# Fitting a Helical Minibinder to a Rice Glutaredoxin

The site on the glutaredoxin domain of rice monothiol glutaredoxin-S11 posed a problem of mixed chemistry. A binder had to cover an aliphatic patch and a tryptophan-proline loop while accommodating nearby glutamates and lysines, whose charges are costly to bury without partners.

Target sequence: KERLESLVNFSTVMAFIKGTPEEPKCGFSGKLVHILKQEKIPFSSFDILTDDEVRQGLKLLSNWPSYPQLYINGELVGGSDIVMEMHKSGELKKVLSEKGIVA

Starting 90-residue binder: SRIARQLVRFILKKIRKLRRAIRRLREAIRQYQRDERSGNMSERQRQRDIAEVRDAAFHVRAFILQIRALIRMLIAVVLNPSVAEARRRQ

Predicted complex (target, then binder):
Amino acid sequence: KERLESLVNFSTVMAFIKGTPEEPKCGFSGKLVHILKQEKIPFSSFDILTDDEVRQGLKLLSNWPSYPQLYINGELVGGSDIVMEMHKSGELKKVLSEKGIVA
Amino acid sequence: SRIARQLVRFILKKIRKLRRAIRRLREAIRQYQRDERSGNMSERQRQRDIAEVRDAAFHVRAFILQIRALIRMLIAVVLNPSVAEARRRQ
């Protein structure tokens, strides 16, 4: 429980994906990574395929049943579809630029 | 089903989180209004207050979209047992 809280707060933008940003292992994780790179958002990631305790535990911590999961300041934004919607609306960039982390 | 009950539990917890996020948004708006009425709000303080309102609103919208998605998942699981099986593999 404490470990999960530490992971979601590891960086301002924290992504839990299947695979790595360099080699995503599912299309939805790849889509999320693509959005973050397109917006030039610095982020940390965790490959949930490497740790089933994290994979199952974050579903309960965040009340969200699937991956990927994107967190900003420890609060879940959503998966790839929600993040895409925030990307298209410009909200994602605007919120993060006001936090001083988007170039 | 077990997966459906889990989704209902998630939805209910998200509704509580949404209510908290709305309270945070209301407080951010009140803080901005208080600072504006003080007659002594610096531009830096104004920008901080506006940023807090925007951040709170962003999370309110994120929770709304999360709840909508969970409701869609629940309906799909209830109406189609093969969808429930696919969900277990995630």
């Amino acid at each position: 429980k404490e470990r999960l809280e530490s992971l979601v707060n590891f960086s301002t933008v924290m992504a839990f994906i299947k695979g790595t940003p360099e080699e995503p292992k599912c299309g939805f994780s790849g889509k999320l990574v693509h959005i973050l790179k397109q917006e030039k958002i610095p982020f940390s990631s965790f490959d949930i395929l490497t740790d089933d305790e994290v994979r199952q535990g974050l579903k309960l911590l965040s009340n969200w049943p699937s991956y990927p999961q994107l967190y900003i300041n420890g609060e879940l934004v959503g998966g790839s579809d929600i993040v895409m919607e925030m990307h298209k609306s410009g909200e994602l960039k605007k919120v993060l630029s006001e936090k001083g982390i988007v170039a | 089903s077990r997966i459906a009950r889990q989704l209902v539990r998630f939805i209910l917890k998200k509704i509580r989180k949404l209510r908290r996020a709305i309270r945070r948004l209301r407080e951010a708006i009140r803080q901005y209004q208080r600072d504006e009425r003080s007659g002594n709000m610096s531009e830096r303080q104004r920008q901080r207050d506006i940023a807090e309102v925007r951040d709170a609103a962003f999370h309110v919208r994120a929770f709304i979209l999360q709840i909508r998605a969970l409701i869609r998942m629940l309906i799909a699981v209830v109406l189609n047992p093969s969808v429930a099986e696919a969900r277990r593999r995630q």

All structures and binding effects were computed rather than measured, each outcome reflecting a judgment of a predicted interface. Every mutant was made from, and compared with, the best design so far, called the template.

## 1. Ala51Arg/Phe58Trp

On the binder's second helix, Ala51 touched target Glu98, while Phe58 lay against the target's aliphatic patch of Ile72, Val77, Met86, Leu92 and Val95. The change was predicted to be neutral for binding and was not kept. Arg51 found no steady partner, while Trp58 retained target Val77 and Val95 and reached Lys99, perhaps offsetting its lost contacts.

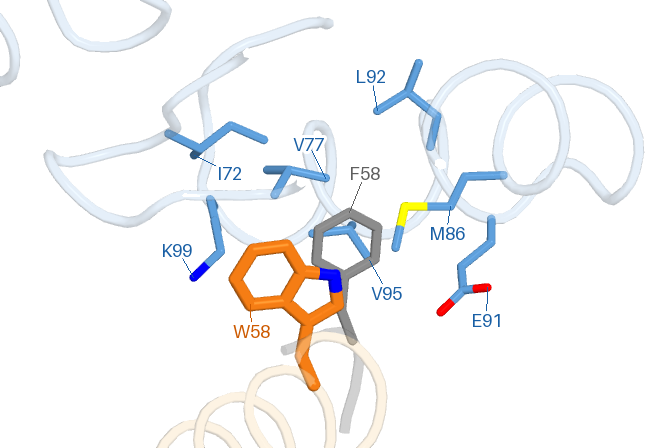
Phe58Trp is shown near target Val77, Met86, Val95 and Lys99, with the old side chain gray, the new orange and target residues blue. Throughout, dashed lines are the polar contacts of just the one model drawn; some don't hold up in repeat predictions, and the text doesn't count them.

## 2. Glu36Gln/Ile75Arg

Neither Glu36, on the binder's first helix, nor Ile75, on its second, steadily touched the target. For this binder, the pair was computed to be binding-neutral, and the template stood. The replacements also lacked partners, which probably explained the result.

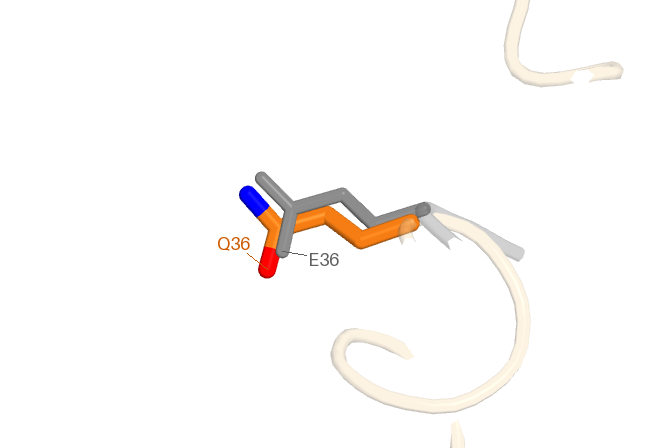
Glu36Gln is shown with no target residue close enough to draw.

## 3. Arg54His/Phe58Leu

Binder Arg54 formed a salt bridge with target Glu98 but lay near the target's like-charged Lys94, while binder Phe58 covered the aliphatic patch. The mutations left predicted affinity lower and were dropped. His54 made no steady contact, and Leu58 only grazed the target, suggesting that leucine was too small to span the patch.

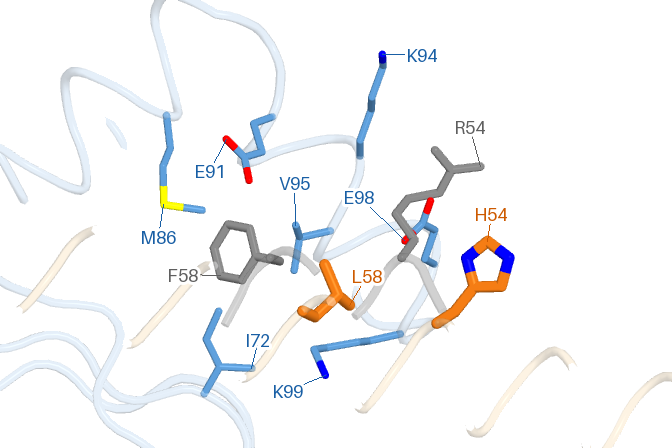
Arg54His/Phe58Leu is shown near target Met86, Lys94, Val95 and Glu98.

## 4. Arg54His

Binder Arg54, beside target Lys94 and Glu98, was next mutated alone. As modeled, this appeared to enhance binding slightly, and the mutant became the template. His54 touched both residues and hydrogen-bonded to Glu98. Relief of charge repulsion may have helped a little in this background. The comparison also implicated Phe58Leu in the preceding loss.

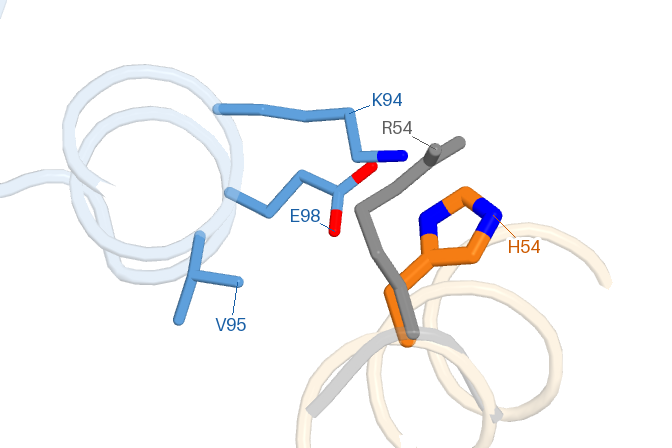
Arg54His is shown beside target Lys94, Val95 and Glu98.

## 5. His59Trp/Phe63Tyr

His59 and Phe63, on the binder's second helix, both rested against Glu75 on a target strand. The predicted interaction benefited, and both mutations were carried forward. Trp59 spread across target Ile72, Glu75, Leu76 and Val77, while Glu75 gained a hydrogen bond from binder Tyr63 and a salt bridge with binder Lys17. Either broader packing or better pairing of the carboxylate could have been responsible.

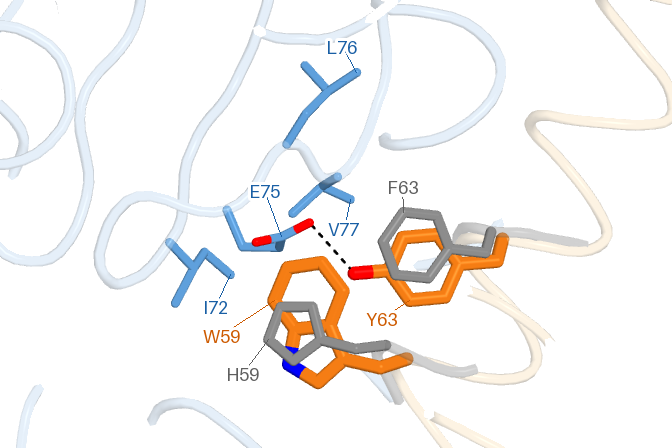
His59Trp/Phe63Tyr is shown against target Ile72, Glu75, Leu76 and Val77.

## 6. Glu36Leu/Ala69Ser

Binder Glu36 had no steady partner, whereas Ala69, on the second helix, touched target Trp64. The mutant complex was expected to form as readily, so the template stayed. Ser69 kept the tryptophan contact, presumably because serine is nearly as small as alanine.

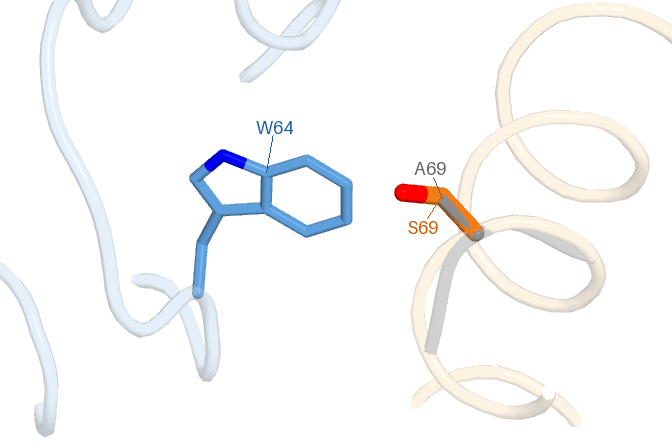
Ala69Ser is shown beside target Trp64.

## 7. Phe58Tyr/Met73Gln

Binder Phe58 occupied the aliphatic patch, and binder Met73 lay against the target loop at Trp64 and Pro65. The change hurt predicted binding and was discarded. Tyr58 kept most contacts but lost target Leu92, while Gln73 merely brushed Pro65. Both mutations added polarity at nonpolar surfaces, so either could have been costly.

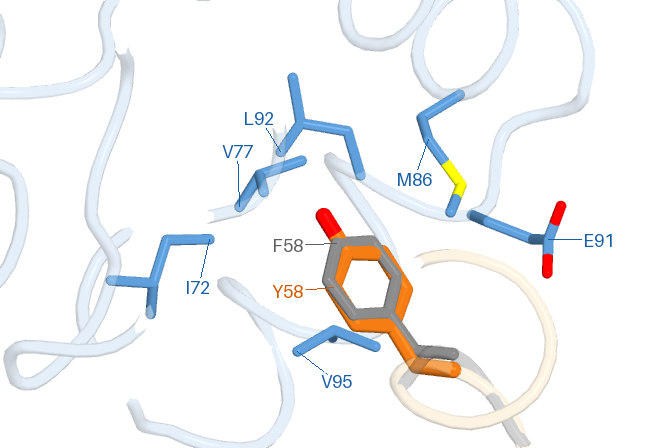
Phe58Tyr is shown among target Ile72, Val77, Met86, Leu92 and Val95.

## 8. Lys13Asn

Lys13, on the binder's first helix, touched target Asn63. For this binder, the mutation was modeled as binding-neutral and was not retained. Asn13 added a hydrogen bond to Asn63, which may only have replaced bonds to water.

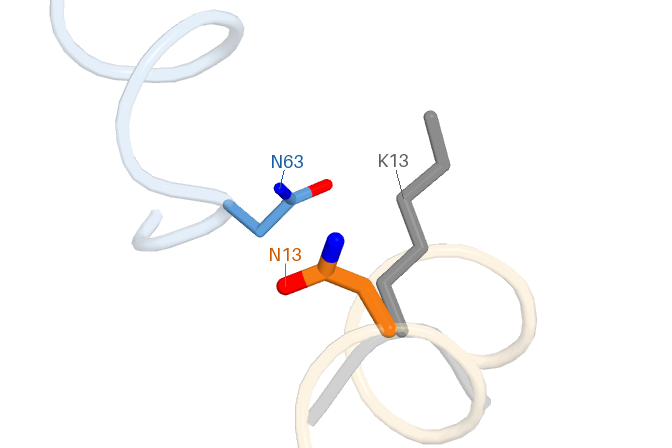
Lys13Asn is shown beside target Asn63.

## 9. Ala69Ser/Arg87Ile

Binder Ala69 touched target Trp64, while Arg87, on the binder's third helix, had no steady contact in this template. The pair left predicted affinity higher and entered the template. Ser69 stayed against Trp64, Ile87 met target Pro65, and binder Gln90 gained contacts with target Ser66 and the Tyr67 backbone. Since Ala69Ser had appeared in neutral mutant 6, nonpolar packing by Ile87 seemed the likelier cause, although it was not tested alone.

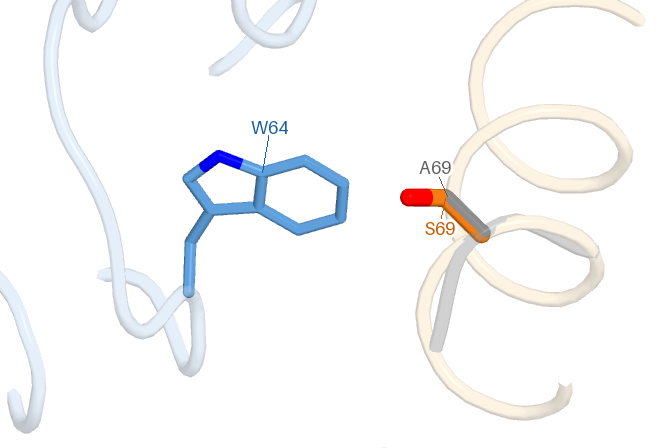
Ala69Ser is shown next to target Trp64.

## 10. Trp59Lys

Binder Trp59 covered target Ile72 and Glu75 through Val77. The modeled mutation appeared to leave binding unaffected, and tryptophan stayed. Lys59 formed a salt bridge with target Glu75 as binder Lys17 lost its own. The broad indole contact was apparently dispensable.

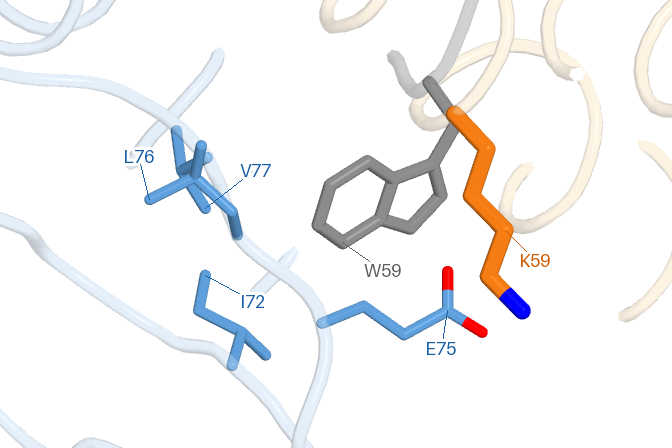
Trp59Lys is shown against target Ile72, Glu75, Leu76 and Val77.

## 11. Arg9Glu/Lys13Asn

On the binder's first helix, Arg9 lacked a steady partner and Lys13 touched target Asn63. The computed interaction was essentially unaffected, leaving the template unchanged. Glu9 remained unengaged, and Asn13 again hydrogen-bonded to Asn63 without evident benefit.

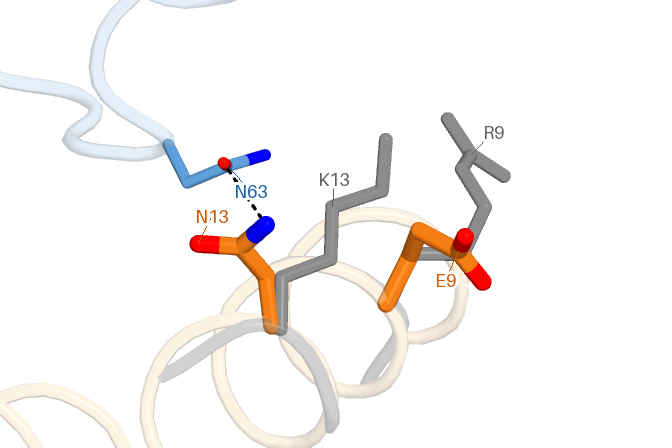
Arg9Glu/Lys13Asn is shown with target Asn63.

## 12. Phe10Trp/Arg61Leu

Binder Phe10 contacted target Leu60 and Asn63 through Pro65, while binder Arg61 bridged target Glu85 and Glu91. The complex was predicted to form as readily, and neither mutation was kept. Trp10 additionally reached target Lys59, and Leu61 touched Met86 and Glu91 without salt bridges. Either those bridges contributed little or new packing compensated.

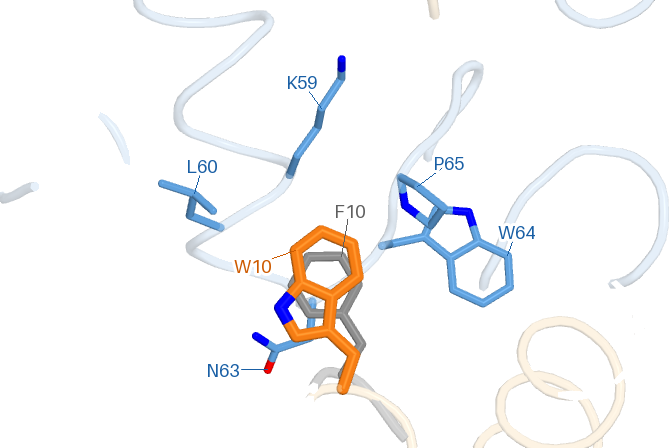
Phe10Trp is shown near target Lys59, Leu60, Asn63, Trp64 and Pro65.

## 13. Phe10Trp/His54Arg

Binder Phe10 lay against the target loop, and binder His54 hydrogen-bonded to target Glu98. The change was neutral for predicted binding and was set aside. Trp10 hydrogen-bonded to target Asn63, while Arg54 regained its salt bridge and its like-charged neighbor. Histidine's slight advantage may have been masked or dependent on background.

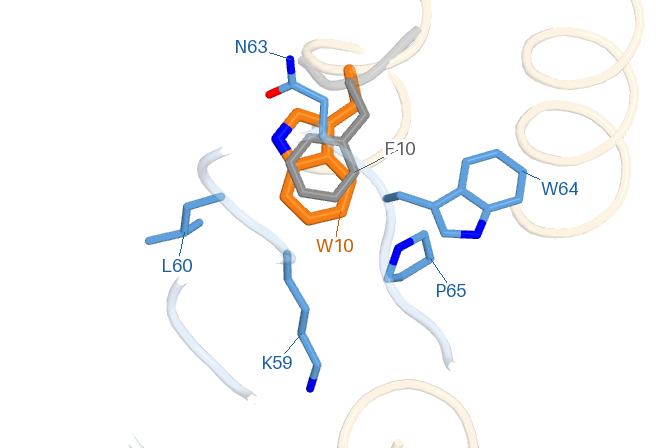
Phe10Trp is shown with target Lys59, Asn63, Trp64 and Pro65.

## 14. His54Ile

Binder His54 touched target Lys94 and Glu98. For this binder, isoleucine was computed to be binding-neutral, so histidine remained. Ile54 touched both residues without the hydrogen bond, suggesting that this bond mattered little.

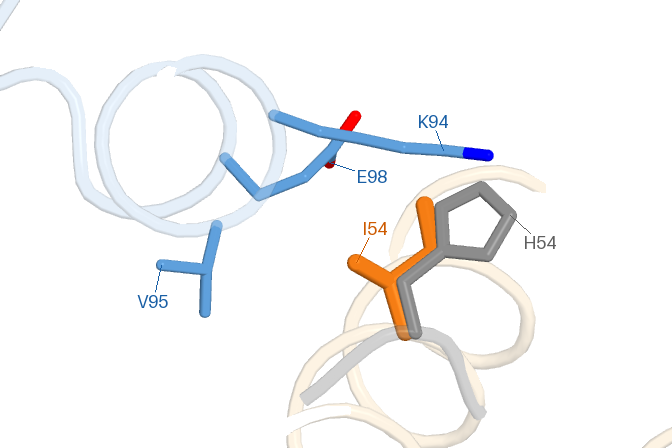
His54Ile is shown beside target Lys94, Val95 and Glu98.

## 15. Lys14Ser/Ala62Trp

Binder Lys14 hydrogen-bonded to the backbone of target Ser62 and touched Asn63, while binder Ala62 just reached target Val77 and Met86. The mutations left expected affinity lower and were rejected. Ser14 lost the hydrogen bond, and Trp62 pressed into the aliphatic patch as binder Ala51 and His54 each lost a contact. The missing bond, displacement by the bulky ring, or both may have been responsible.

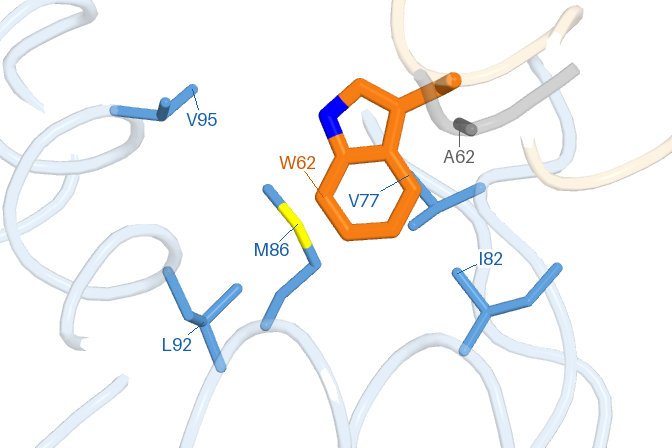
Ala62Trp is shown among target Val77, Ile82, Met86, Leu92 and Val95.

## 16. Trp59Met

Binder Trp59 spanned the target's strand residues around Glu75. In the model, methionine appeared to leave binding unaffected and was not adopted. Met59 touched only Glu75. Together with mutant 10, this hinted that Tyr63 mattered more in mutant 5, although removing His59 could also have helped.

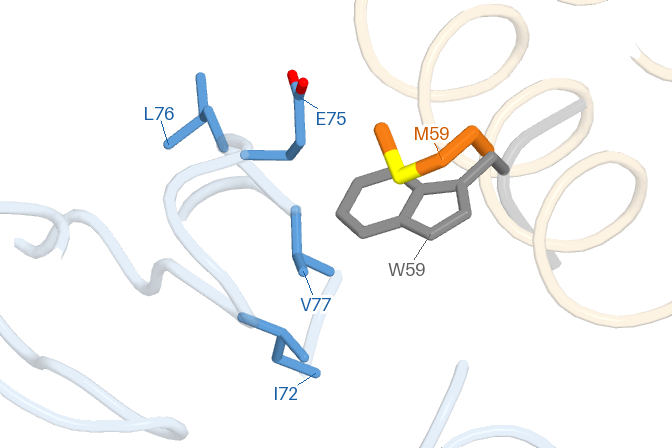
Trp59Met is shown against target Ile72, Glu75, Leu76 and Val77.

## 17. Asp55Gln/Gln90Met

Binder Asp55 formed a salt bridge with target Lys99, and the binder's terminal Gln90 hydrogen-bonded to target Arg55, Lys59 and Tyr67. The predicted interaction was about the same, and the template stood. Gln55 hydrogen-bonded to Lys99, while Met90 kept only a contact with target Ser66. New backbone hydrogen bonds from binder Arg88 and Arg89 may have compensated.

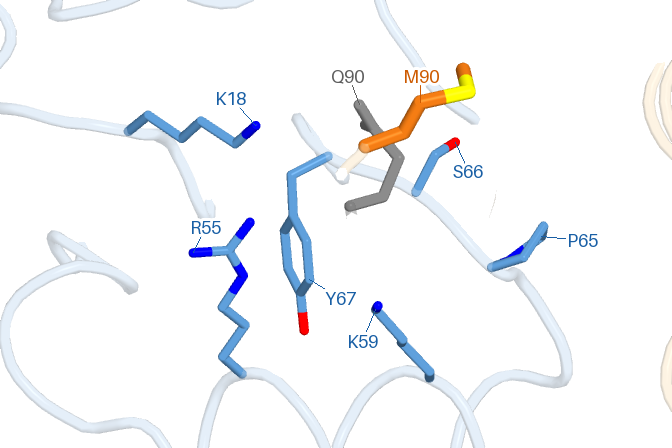
Gln90Met is shown near target Arg55, Lys59, Ser66 and Tyr67.

## 18. His54Arg/Phe58Trp

Binder His54 touched target Lys94 and Glu98, a helical turn from binder Phe58 on the aliphatic patch. The complex was expected to form as readily, and neither mutation was retained. Arg54 bridged to Glu98, while Trp58 contacted target Val77, Met86 and Val95 and hydrogen-bonded to the Glu91 backbone. A large aromatic ring again seemed acceptable here.

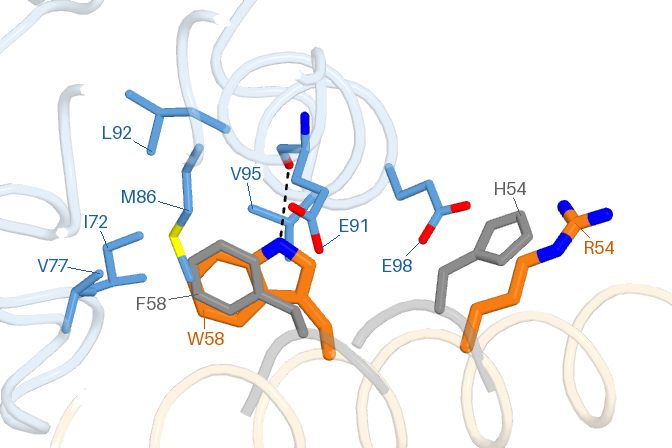
His54Arg/Phe58Trp is shown near target Val77, Met86, Glu91, Val95 and Glu98.

## What the target wants from a binder

The best design was mutant 9, carrying Arg54His/His59Trp/Phe63Tyr/Ala69Ser/Arg87Ile. Its interface was confidently predicted and ranked far above the starting one.

Final sequence: SRIARQLVRFILKKIRKLRRAIRRLREAIRQYQRDERSGNMSERQRQRDIAEVHDAAFWVRAYILQIRSLIRMLIAVVLNPSVAEAIRRQ

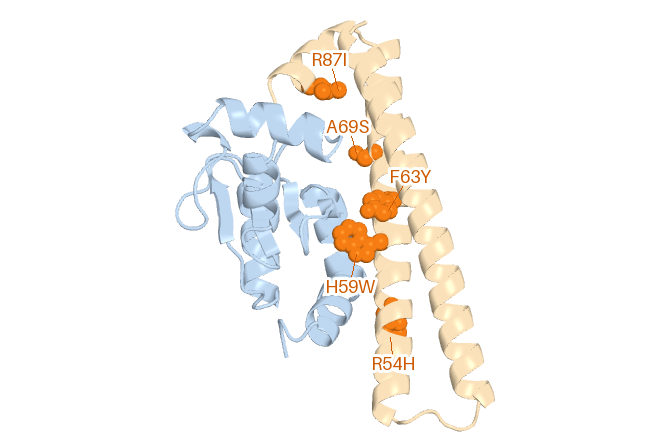
The final complex is shown with the target pale blue, the binder pale orange and side chains differing from the start as orange spheres.

The predictions favored covering both nonpolar surfaces. The aliphatic patch suited phenylalanine or tryptophan at binder position 58. Target Trp64 and Pro65 were covered by an aromatic residue at binder position 10, a small one at 69, and nonpolar Leu70, Met73 and Ile87.

The favored design also supplied polar partners: binder Tyr63 and Lys17 for target Glu75, and binder Lys14 and Gln66 for the target backbone, although their individual contributions were not isolated. Binder positions 13, 54 and 59 accepted varied chemistry, and the salt bridges from positions 55 and 61 appeared replaceable.

The predictions disfavored leucine at binder position 58, added polarity at 58 and 73 together, and shortening Lys14 while enlarging Ala62.